Worked problems in minibinder design: an adenylate kinase isoenzyme 6 homolog from Trichuris

The target is an adenylate kinase isoenzyme 6 homolog from Trichuris, and the sequence used may be one domain of it: MVRRSKPNFLIAGTPGTGKTTVCNRVVQLAPLELINLSNLAREHGFLKEFDDTFQCPVVDEDKLFSYVEKKLLQGNCIVDYHACDIFTPRTIDAVFVLRCDTEILYDRLVSRGYGPTKLQSNMECEIFDSLLEEAMNAFPHDHVFALKNNNEQDVEVNAKLIVSQYRSWKQPDDKRCSKKAGLCSSSE
The binder is a 64-residue minibinder, and the first template is: MTPEETLQAFANLFQIGMDKFLDAFEKRDHAGVKKHEQQLRDLKKPYDPYVKELRRQGIIPPNQ

Here is the predicted structure of the unmutated complex.
């Protein structure tokens, strides 16, 4: 396991759950480097053919991940993305999955102008806990956090929680997890 | 019923539930929104372990 001096956090959630707002608040409070993957994909053209059903380009996630992996290995990043499955515990130390009440989420997605197909897909994702399940399948259970994020007070509470995790971060395999000589410590 | 037929039945029920759920929003039927959301969650309860068992048996591919 690669030991980083500072952690990498993934902020995940269905579009409309407030990922970017939470990330922006976190970087005001702590010196994490913000990586907005959707913006990077657009800025660098990490895109495949156009999806006529959802009326958007398909993101080339292999190119996108290859681009950011070097930064992730250095640590001290907060990543804003709507999916967890391109990441592993090798590069992400904790995942914070933002959740939003469906009535609030619906209003936000309609105000964004989502068409029926895109609206249904995202509402399904939230109702069925799809991103939380994705995170729990890909990462250790005790490194995945579900956070309610319905309003600006929740944003502040959640940002402070994330900052608290950042400031107190310790590698999961601390050599002092057991007093047994030699098994947990390579430096003894 | 075959696993394929059972999975298709679940898919049909999920689509019906989603149609009713989204229609409740369009009609501003707040009680309907909560009702249909709960019905979708209740439908998911037998679905998840069924799919998990099919994957364990190798009948459908592992979680992608």
């Amino acid at each position: 396991m690669v030991r980083r001096s500072k952690p990498n956090f993934l902020i995940a959630g269905t579009p409309g759950t407030g990922k970017t707002t939470v990330c922006n608040r976190v970087v005001q409070l702590a010196p994490l480097e913000l990586i907005n993957l959707s913006n990077l994909a657009r800025e660098h053209g990490f895109l495949k053919e156009f999806d006529d059903t959802f009326q958007c380009p398909v993101v080339d996630e292999d190119k996108l991940f290859s681009y950011v992996e070097k930064k992730l290995l250095q640590g001290n990043c907060i990543v804003d993305y709507h999916a967890c499955d391109i990441f592993t515990p090798r590069t992400i130390d904790a995942v914070f999955v933002l959740r939003c009440d469906t009535e609030i989420l619906y209003d936000r997605l309609v105000s964004r102008g989502y068409g029926p197909t895109k609206l249904q897909s995202n509402m399904e994702c939230e109702i069925f806990d799809s991103l939380l399940e994705e995170a729990m399948n890909a990462f250790p259970h005790d490194h995945v956090f579900a956070l309610k994020n319905n309003n600006e007070q929740d944003v502040e509470v959640n940002a402070k929680l994330i900052v608290s995790q950042y400031r107190s971060w310790k590698q999961p395999d601390d050599k002092r997890c057991s007093k047994k000589a030699g098994l947990c410590s390579s430096s003894e | 019923m075959t696993p394929e037929e059972t999975l298709q039945a679940f898919a049909n029920l999920f689509q019906i539930g989603m149609d009713k759920f989204l229609d409740a929003f369009e009609k501003r039927d707040h009680a309907g929104v909560k009702k249909h959301e709960q019905q979708l969650r209740d439908l998911k309860k037998p679905y998840d372990p069924y799919v998990k068992e099919l994957r364990r048996q190798g009948i459908i591919p592992p979680n992608q």
All structures and binding outcomes here are computer predictions based on modelled interfaces; none has been measured in the laboratory.

Problem: Phe14 sits on the binder's first helix, with its ring against the target's Phe128. Asp19, further along that helix, only grazes the target's Gln120. A variant carries Phe14Tyr + Asp19Thr. Does a hydroxyl on the ring, with a neutral residue at 19, help?

Solution: The variant is a far poorer predicted binder, so the template stays. Tyr14 keeps Phe128 and adds a hydrogen bond to the target's Glu124, but Thr19 has no steady contact. Elsewhere, binder Gln15 loses its hydrogen bond to Gln120 and Leu40 loses Phe128. One new polar contact probably does not repay those losses, though the two mutations cannot be separated.

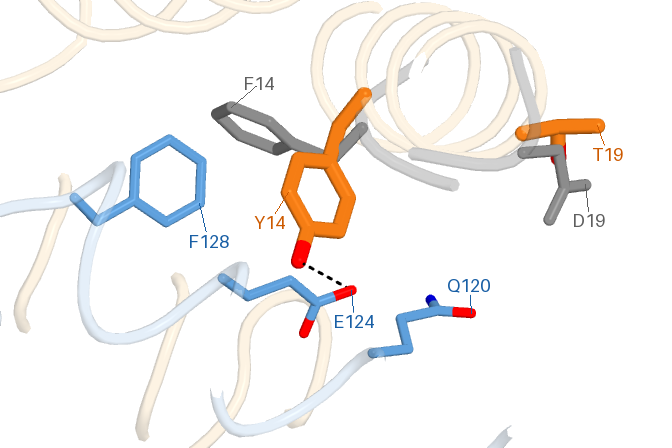
Phe14Tyr + Asp19Thr near target residues Gln120, Glu124 and Phe128, with the old side chains gray, the new ones orange and the target's blue. Each close-up shows one of several predicted models, with close polar atoms joined by dashes; the text follows the consensus of the predictions, so the two can differ.

Problem: The next variant puts an acid at the same place, Phe14Asp + Glu26Met. Glu26 is also on the first helix, at the edge of the interface, where it lightly touches the target's Tyr106. What does a negative charge do at position 14?

Solution: The variant is predicted to be harmful, and the template is kept. Asp14 still reaches Phe128, but it now lies close to Glu124, which is also negative. Met26 touches Tyr106 as lightly as Glu26 did. Repulsion between the two acids is a likely reason for the drop, although the change at 26 came along with it.

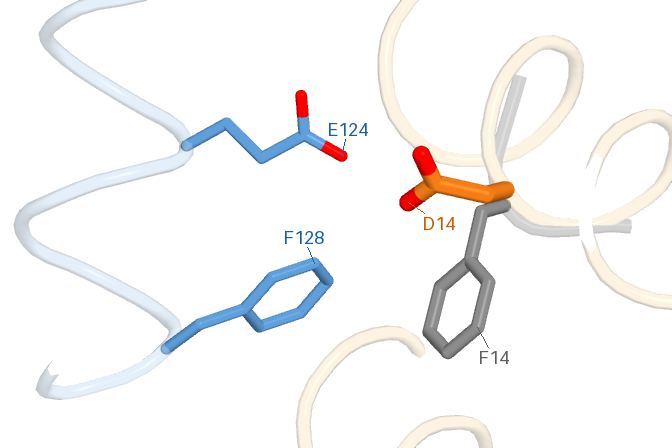
Phe14Asp beside target residues Glu124 and Phe128.

Problem: Leu22, in the middle of the first helix, lies against the target's Tyr106 and Gln120. Lys44, on the second helix, rests on Phe128. The variant is Leu22Ile + Lys44Asn. Can a branched side chain of the same size stand in for leucine?

Solution: Predicted affinity falls, and the template is unchanged. Ile22 loses both Tyr106 and Gln120 and has only a slight touch on Met123 instead. Asn44 holds on to Phe128. Binder Lys52 gains a salt bridge with the target's Glu133, while Gln15 loses its hydrogen bond to Gln120. The lost contacts at 22 may well matter most, since the shape of the side chain changed there but its greasy character did not.

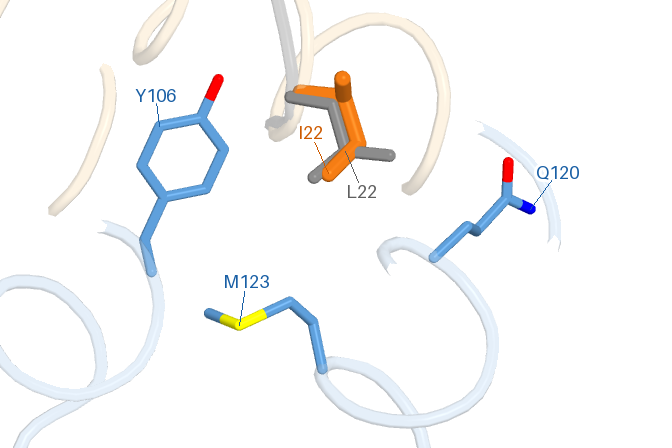
Leu22Ile with target residues Tyr106, Gln120 and Met123.

Problem: Met18, on the first helix, covers the target's Gln120 and Glu124. Arg41, on the second, does several jobs: it forms a salt bridge with Asp129, hydrogen-bonds to the backbone of Ile127 and lies against that residue, although it also sits near the like-charged Arg99. The variant is Met18Phe + Arg41Glu. What happens when one side chain grows and the other reverses its charge?

Solution: The variant is expected to be a much weaker binder, so the template remains. Phe18 gains ground, reaching Ile127 and Phe128 as well as its old partners, and binder Arg28 forms a salt bridge with the target's Asp107. Glu41, however, keeps only a faint touch on Ile127. An acid cannot form arginine's salt bridge with Asp129, which plausibly accounts for part of the loss.

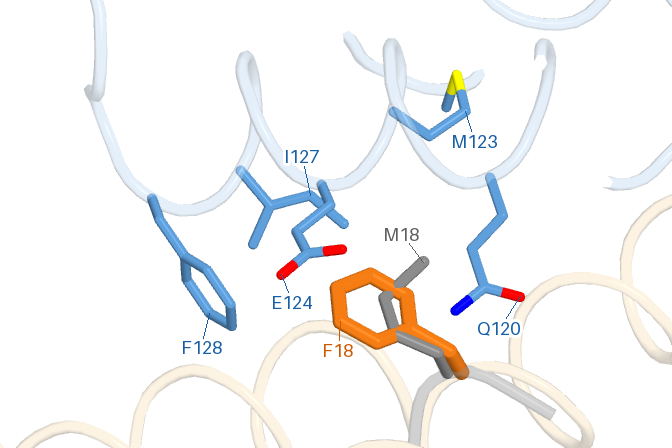
Met18Phe among target residues Gln120, Met123, Glu124, Ile127 and Phe128.

Problem: Leu40, on the second helix, fits against the target's Ile127 and Phe128. The variant is Asp19Asn + Leu40Phe. Is a larger, aromatic side chain welcome at position 40?

Solution: Predicted affinity decreases sharply, and the template carries on as before. Phe40 touches the same two residues, so its own contacts reveal nothing wrong. Its neighbors do change: binder Glu37 and Arg41 both lose their contact with Ile127. Arg28 gains a salt bridge with Asp107, and Asn19 makes no steady contact. The bulk of the ring may be crowding this part of the second helix.

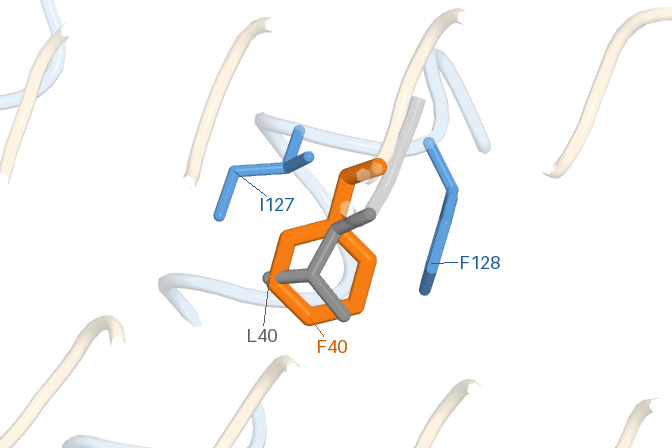
Leu40Phe against target residues Ile127 and Phe128.

Problem: Back on the first helix, the variant Phe14Val + Met18Asn trims two neighboring side chains. Val14 stays greasy but is smaller, while Asn18 is both shorter and polar. Can the interface spare that much surface?

Solution: This is a poorer predicted binder, and the template is retained. Val14 still meets Phe128. Asn18 keeps Gln120 and trades its contact with Glu124 for a hydrogen bond to it. Since the partners are nearly the same, the likeliest cost is the loss of buried greasy surface, but the pair does not show which position pays it.

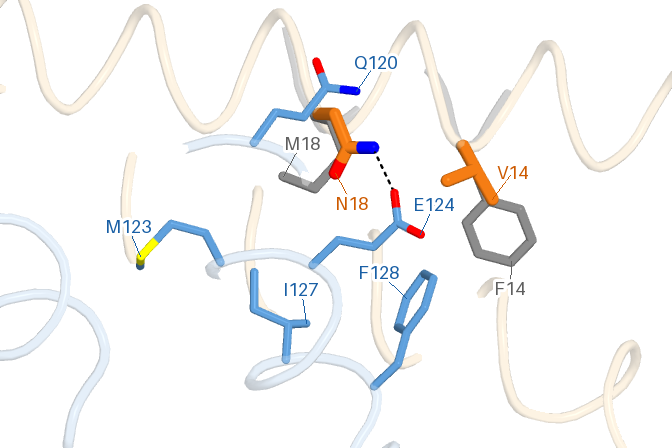
Phe14Val + Met18Asn near target residues Gln120, Met123, Glu124, Ile127 and Phe128.

Problem: Position 22 returns with a larger side chain in Leu22Phe + Lys44Ala. In the template, Leu22 contacts Tyr106 and Gln120, and Lys44 contacts Phe128. Does an aromatic ring at 22 find more to hold?

Solution: It does find more, yet the variant is predicted to be very harmful, and the template stands. Phe22 touches Tyr106, Leu119, Gln120 and Met123, and Ala44 still meets Phe128. But the whole binder shifts on the target. Glu37 loses Ile127 and Leu40 loses Phe128, while new contacts appear from Phe14, Val51 and Arg55. A ring this large perhaps fits only if the binder moves, giving up contacts on the second helix.

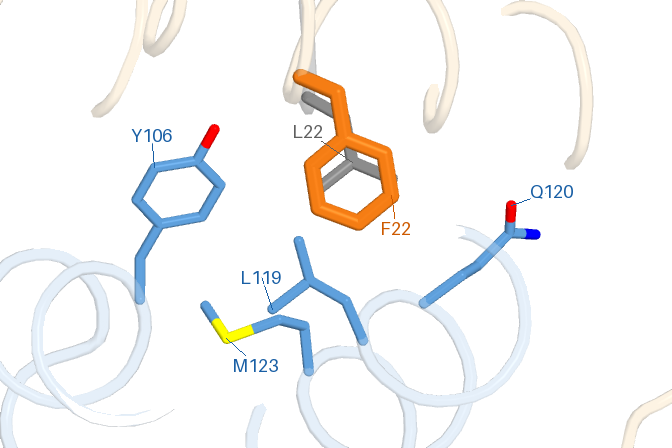
Leu22Phe with target residues Tyr106, Leu119, Gln120 and Met123.

Problem: Glu37, on the second helix, hydrogen-bonds to the target's Thr102 and also lies against Thr102 and Ile127. The variant Glu26Leu + Glu37Leu replaces two acids with greasy side chains. Is that a fair exchange?

Solution: Predicted affinity falls, so the template is not replaced. The binder settles in a different pose, in which Leu26 contacts the target's Pro116 and Leu37 contacts Thr102, Tyr106 and Met123. Leucine cannot make the hydrogen bond to Thr102, which may contribute. With the pose changed, though, a contact-by-contact comparison explains little.

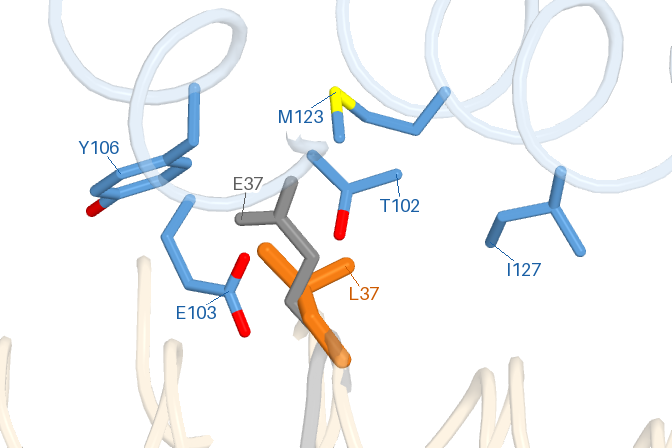
Glu37Leu near target residues Thr102, Glu103, Tyr106, Met123 and Ile127, with the old binder laid onto the new pose.

Problem: Phe21, on the first helix, reaches three target residues: Thr102, Met123 and Ile127. The variant Phe21Ile + Leu40Phe removes a ring there and adds one across on the second helix. Can the two changes balance?

Solution: The variant is expected to be a far weaker binder, and the template is kept. The model does not place either new side chain reliably, so there are no new contacts to interpret. What can be said is that Phe21 had broad contacts to lose, and that Leu40Phe fares badly here as it did beside Asp19Asn.

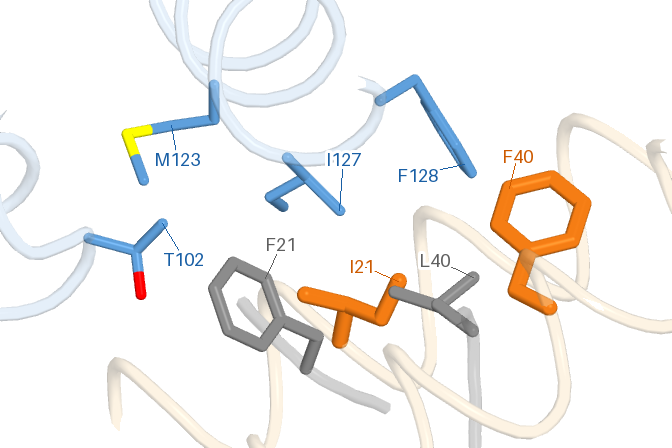
Phe21Ile + Leu40Phe near target residues Thr102, Met123, Ile127 and Phe128.

Problem: Phe25, near the end of the first helix, lies against the target's Thr102, Glu103, Tyr106 and Met123. The variant is Leu22Val + Phe25Tyr. How does a slightly smaller residue at 22 fare beside a ring with a hydroxyl at 25?

Solution: The pair is predicted to be harmful, and the template does not change. Val22 keeps Tyr106 but loses Gln120. Tyr25 keeps Tyr106 and gains both contact and a hydrogen bond with Asp107, while giving up Thr102, Glu103 and Met123. The shorter valine probably cannot cover what leucine did, but either mutation could carry the cost.

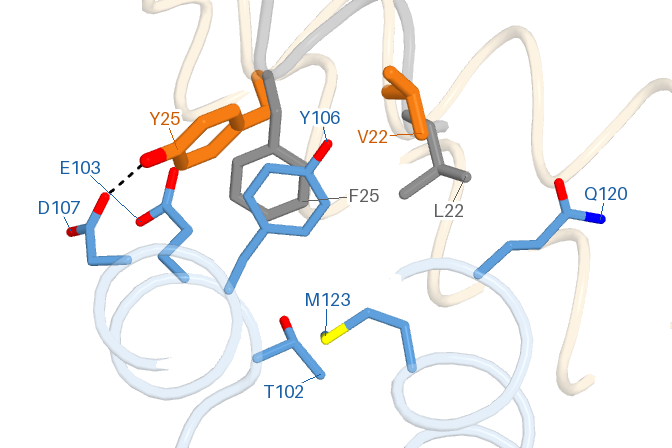
Leu22Val + Phe25Tyr with target residues Thr102, Glu103, Tyr106, Asp107, Gln120 and Met123.

Problem: Phe25Tyr comes back with a different partner, Glu26Ala. Glu26 has only its light touch on Tyr106 to lose. Does the tyrosine do better here?

Solution: No, this is a far poorer predicted binder, and the template holds. Tyr25 looks busy: it contacts Thr102, Glu103 and Tyr106, and hydrogen-bonds to Thr102 and to the backbone of Thr102 and Glu103. Only Met123 is lost, and Ala26 still brushes Tyr106. These contacts do not explain so large a drop, a reminder that more hydrogen bonds need not mean a better predicted interface.

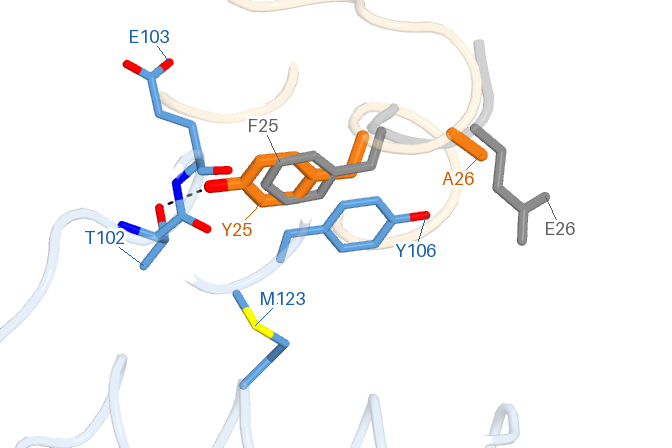
Phe25Tyr + Glu26Ala near target residues Thr102, Glu103, Tyr106 and Met123.

Problem: Glu26Ala now appears with Phe14Thr. Threonine is much smaller than phenylalanine and carries a hydroxyl, but no charge. What becomes of the contact with Phe128?

Solution: The variant is predicted to be harmless, scarcely different from the template, which therefore stays in place. Thr14 still meets Phe128 and also touches Glu124. Ala26 makes no steady contact. Met18 gains Met123 and Ile127, while Phe25 loses Thr102 and Met123. These gains and losses may roughly cancel. Position 14 evidently tolerates a small, uncharged side chain in this pairing.

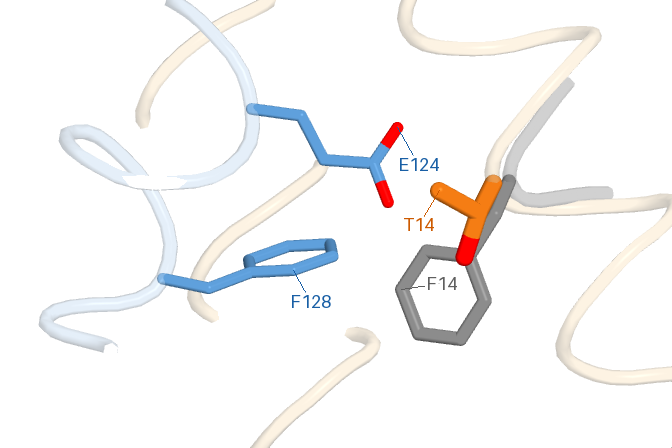
Phe14Thr beside target residues Glu124 and Phe128.

Problem: Met18Phe also returns, now joined by Glu37Met. The first adds a ring facing Gln120 and Glu124; the second swaps an acid for a long, neutral side chain. Is the result any different?

Solution: Predicted affinity drops steeply, and the template survives. Phe18 contacts the same two residues as Met18. Met37 still lies against Thr102 and Ile127 but has no hydrogen bond to Thr102. Phe21 loses Thr102, and Arg41 loses Ile127. The missing hydrogen bond is one reasonable suspect, and the larger ring at 18 is another.

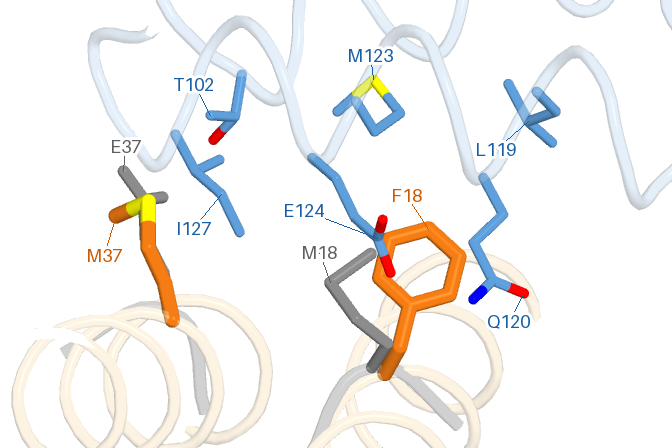
Met18Phe + Glu37Met near target residues Thr102, Leu119, Gln120, Met123, Glu124 and Ile127.

Problem: The variant Asp19Gln + Leu40Phe gives the phenylalanine at 40 another partner. Gln19 is longer than aspartate and uncharged. Does that rescue the pair?

Solution: It does not: the variant is predicted to be very harmful, and the template is untouched. Gln19 finds no steady contact. Phe40 again meets Ile127 and Phe128, while Glu37 loses its contact with Thr102 and Ile127, and Arg41 loses Ile127. Arg28 again gains Asp107. As before, the extra size at 40 seems to disturb its neighbors.

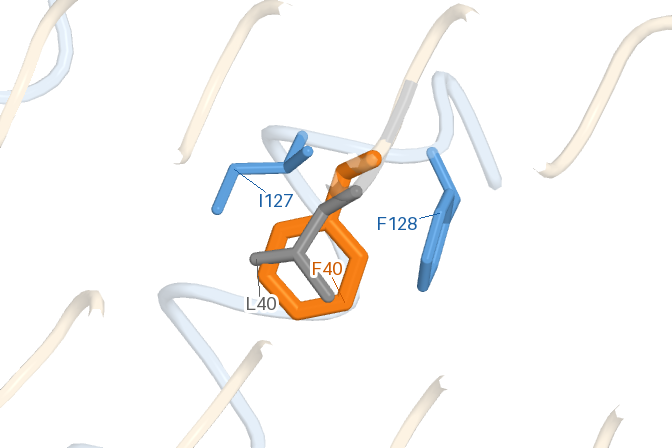
Leu40Phe against target residues Ile127 and Phe128.

Problem: Val33, at the start of the second helix, lies against the target's Glu103. The variant is Val33Tyr + Glu37Leu. Can a new polar group at 33 make up for the one removed at 37?

Solution: The variant is a much poorer predicted binder, so the template persists. Tyr33 keeps Glu103 and adds a hydrogen bond to it, and Arg28 gains a salt bridge with Asp107. Leu37, though, keeps only Ile127, losing Thr102 altogether. Leu40 also loses Ile127, and Arg41 its hydrogen bond to that residue's backbone. Losing the polar link to Thr102 may again be part of the cost.

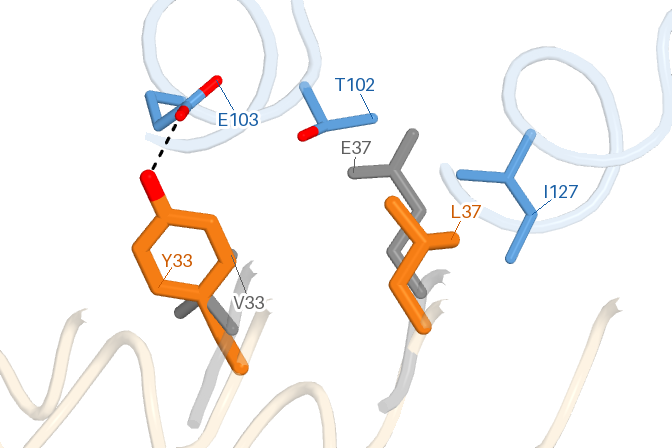
Val33Tyr + Glu37Leu with target residues Thr102, Glu103 and Ile127.

Problem: Position 25 is changed once more, in Ile16Ala + Phe25His. Ile16, on the first helix, makes no steady contact with the target. Histidine has a smaller, more polar ring than phenylalanine. Is less grease acceptable here?

Solution: The variant is predicted to be helpful, and it becomes the new template. His25 keeps Thr102, Glu103 and Tyr106 and gives up only Met123. Ala16 stays out of contact. Met18 gains Ile127, and Arg28 gains a salt bridge with Asp107. A smaller polar side chain may suit this partly polar patch, but the share due to Ile16Ala is unknown.

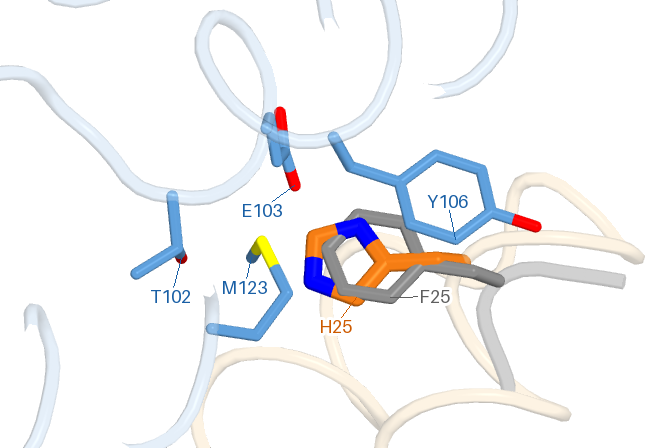
Phe25His with target residues Thr102, Glu103, Tyr106 and Met123.

Problem: From that template, the variant His25Asn + Pro62Asp removes the ring at 25 altogether. Pro62 lies in the loop near the binder's end, away from the target. Does position 25 still do enough?

Solution: Predicted affinity rises again, and this variant becomes the template. Asn25 keeps only Tyr106, losing Thr102 and Glu103, while Leu22 gains Leu119. Asp62 makes no steady contact. The contacts at 25 do not explain the gain; at most, they suggest that a bulky ring is not needed there. Pro62Asp may also have contributed, by a route the contacts do not show.

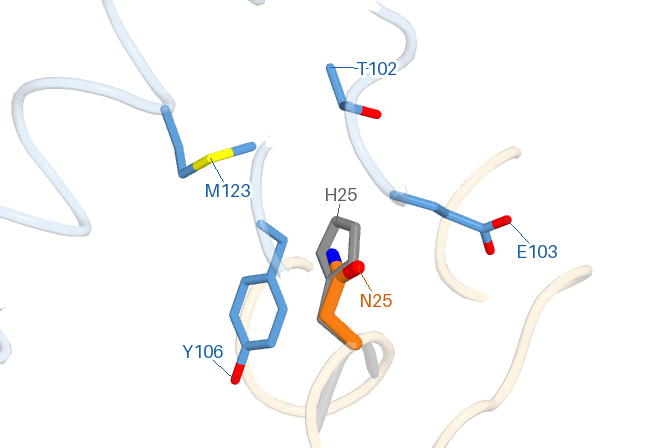
His25Asn with target residues Thr102, Glu103, Tyr106 and Met123.

This last template is the best design overall, and it is expected to be a far stronger binder than the starting one. It carries Ile16Ala + Phe25Asn + Pro62Asp: MTPEETLQAFANLFQAGMDKFLDANEKRDHAGVKKHEQQLRDLKKPYDPYVKELRRQGIIPDNQ

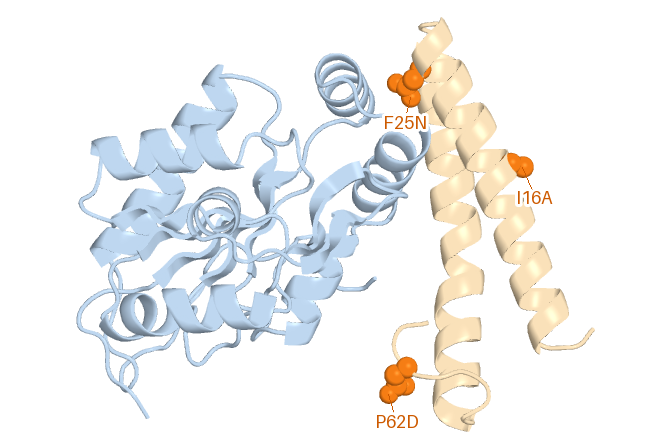
The whole final complex, with the target in pale blue, the binder in pale orange and the side chains that differ from the start as orange spheres.

What does this target want from a binder? The predictions favor a greasy core on the first helix, with Met18, Phe21 and Leu22 set against Thr102, Tyr106, Leu119, Gln120, Met123, Glu124 and Ile127. Leucine is the best choice seen at 22, where isoleucine, valine and phenylalanine all came with losses. Methionine likewise outdid phenylalanine and asparagine at 18, though always in paired changes. Position 14 needs contact with Phe128 but tolerates threonine; an acid facing Glu124 is best avoided.

On the second helix, the predictions favor leucine at 40, since phenylalanine fell far behind with each of three partners. They also favor glutamate at 37, which can hydrogen-bond to Thr102 as leucine and methionine cannot, and arginine at 41, which reaches the backbone of Ile127. The single test of a reversed charge at 41 went badly, but in company with another mutation.

Near the turn, Arg28 pairs well with the target's Asp107, although that salt bridge also appeared in several poor variants and is no guarantee. At 25, small and polar looks better than a large ring: histidine and then asparagine came with gains, tyrosine with losses. Because nearly every lesson rests on paired mutations, each is best treated as a lead to test one change at a time.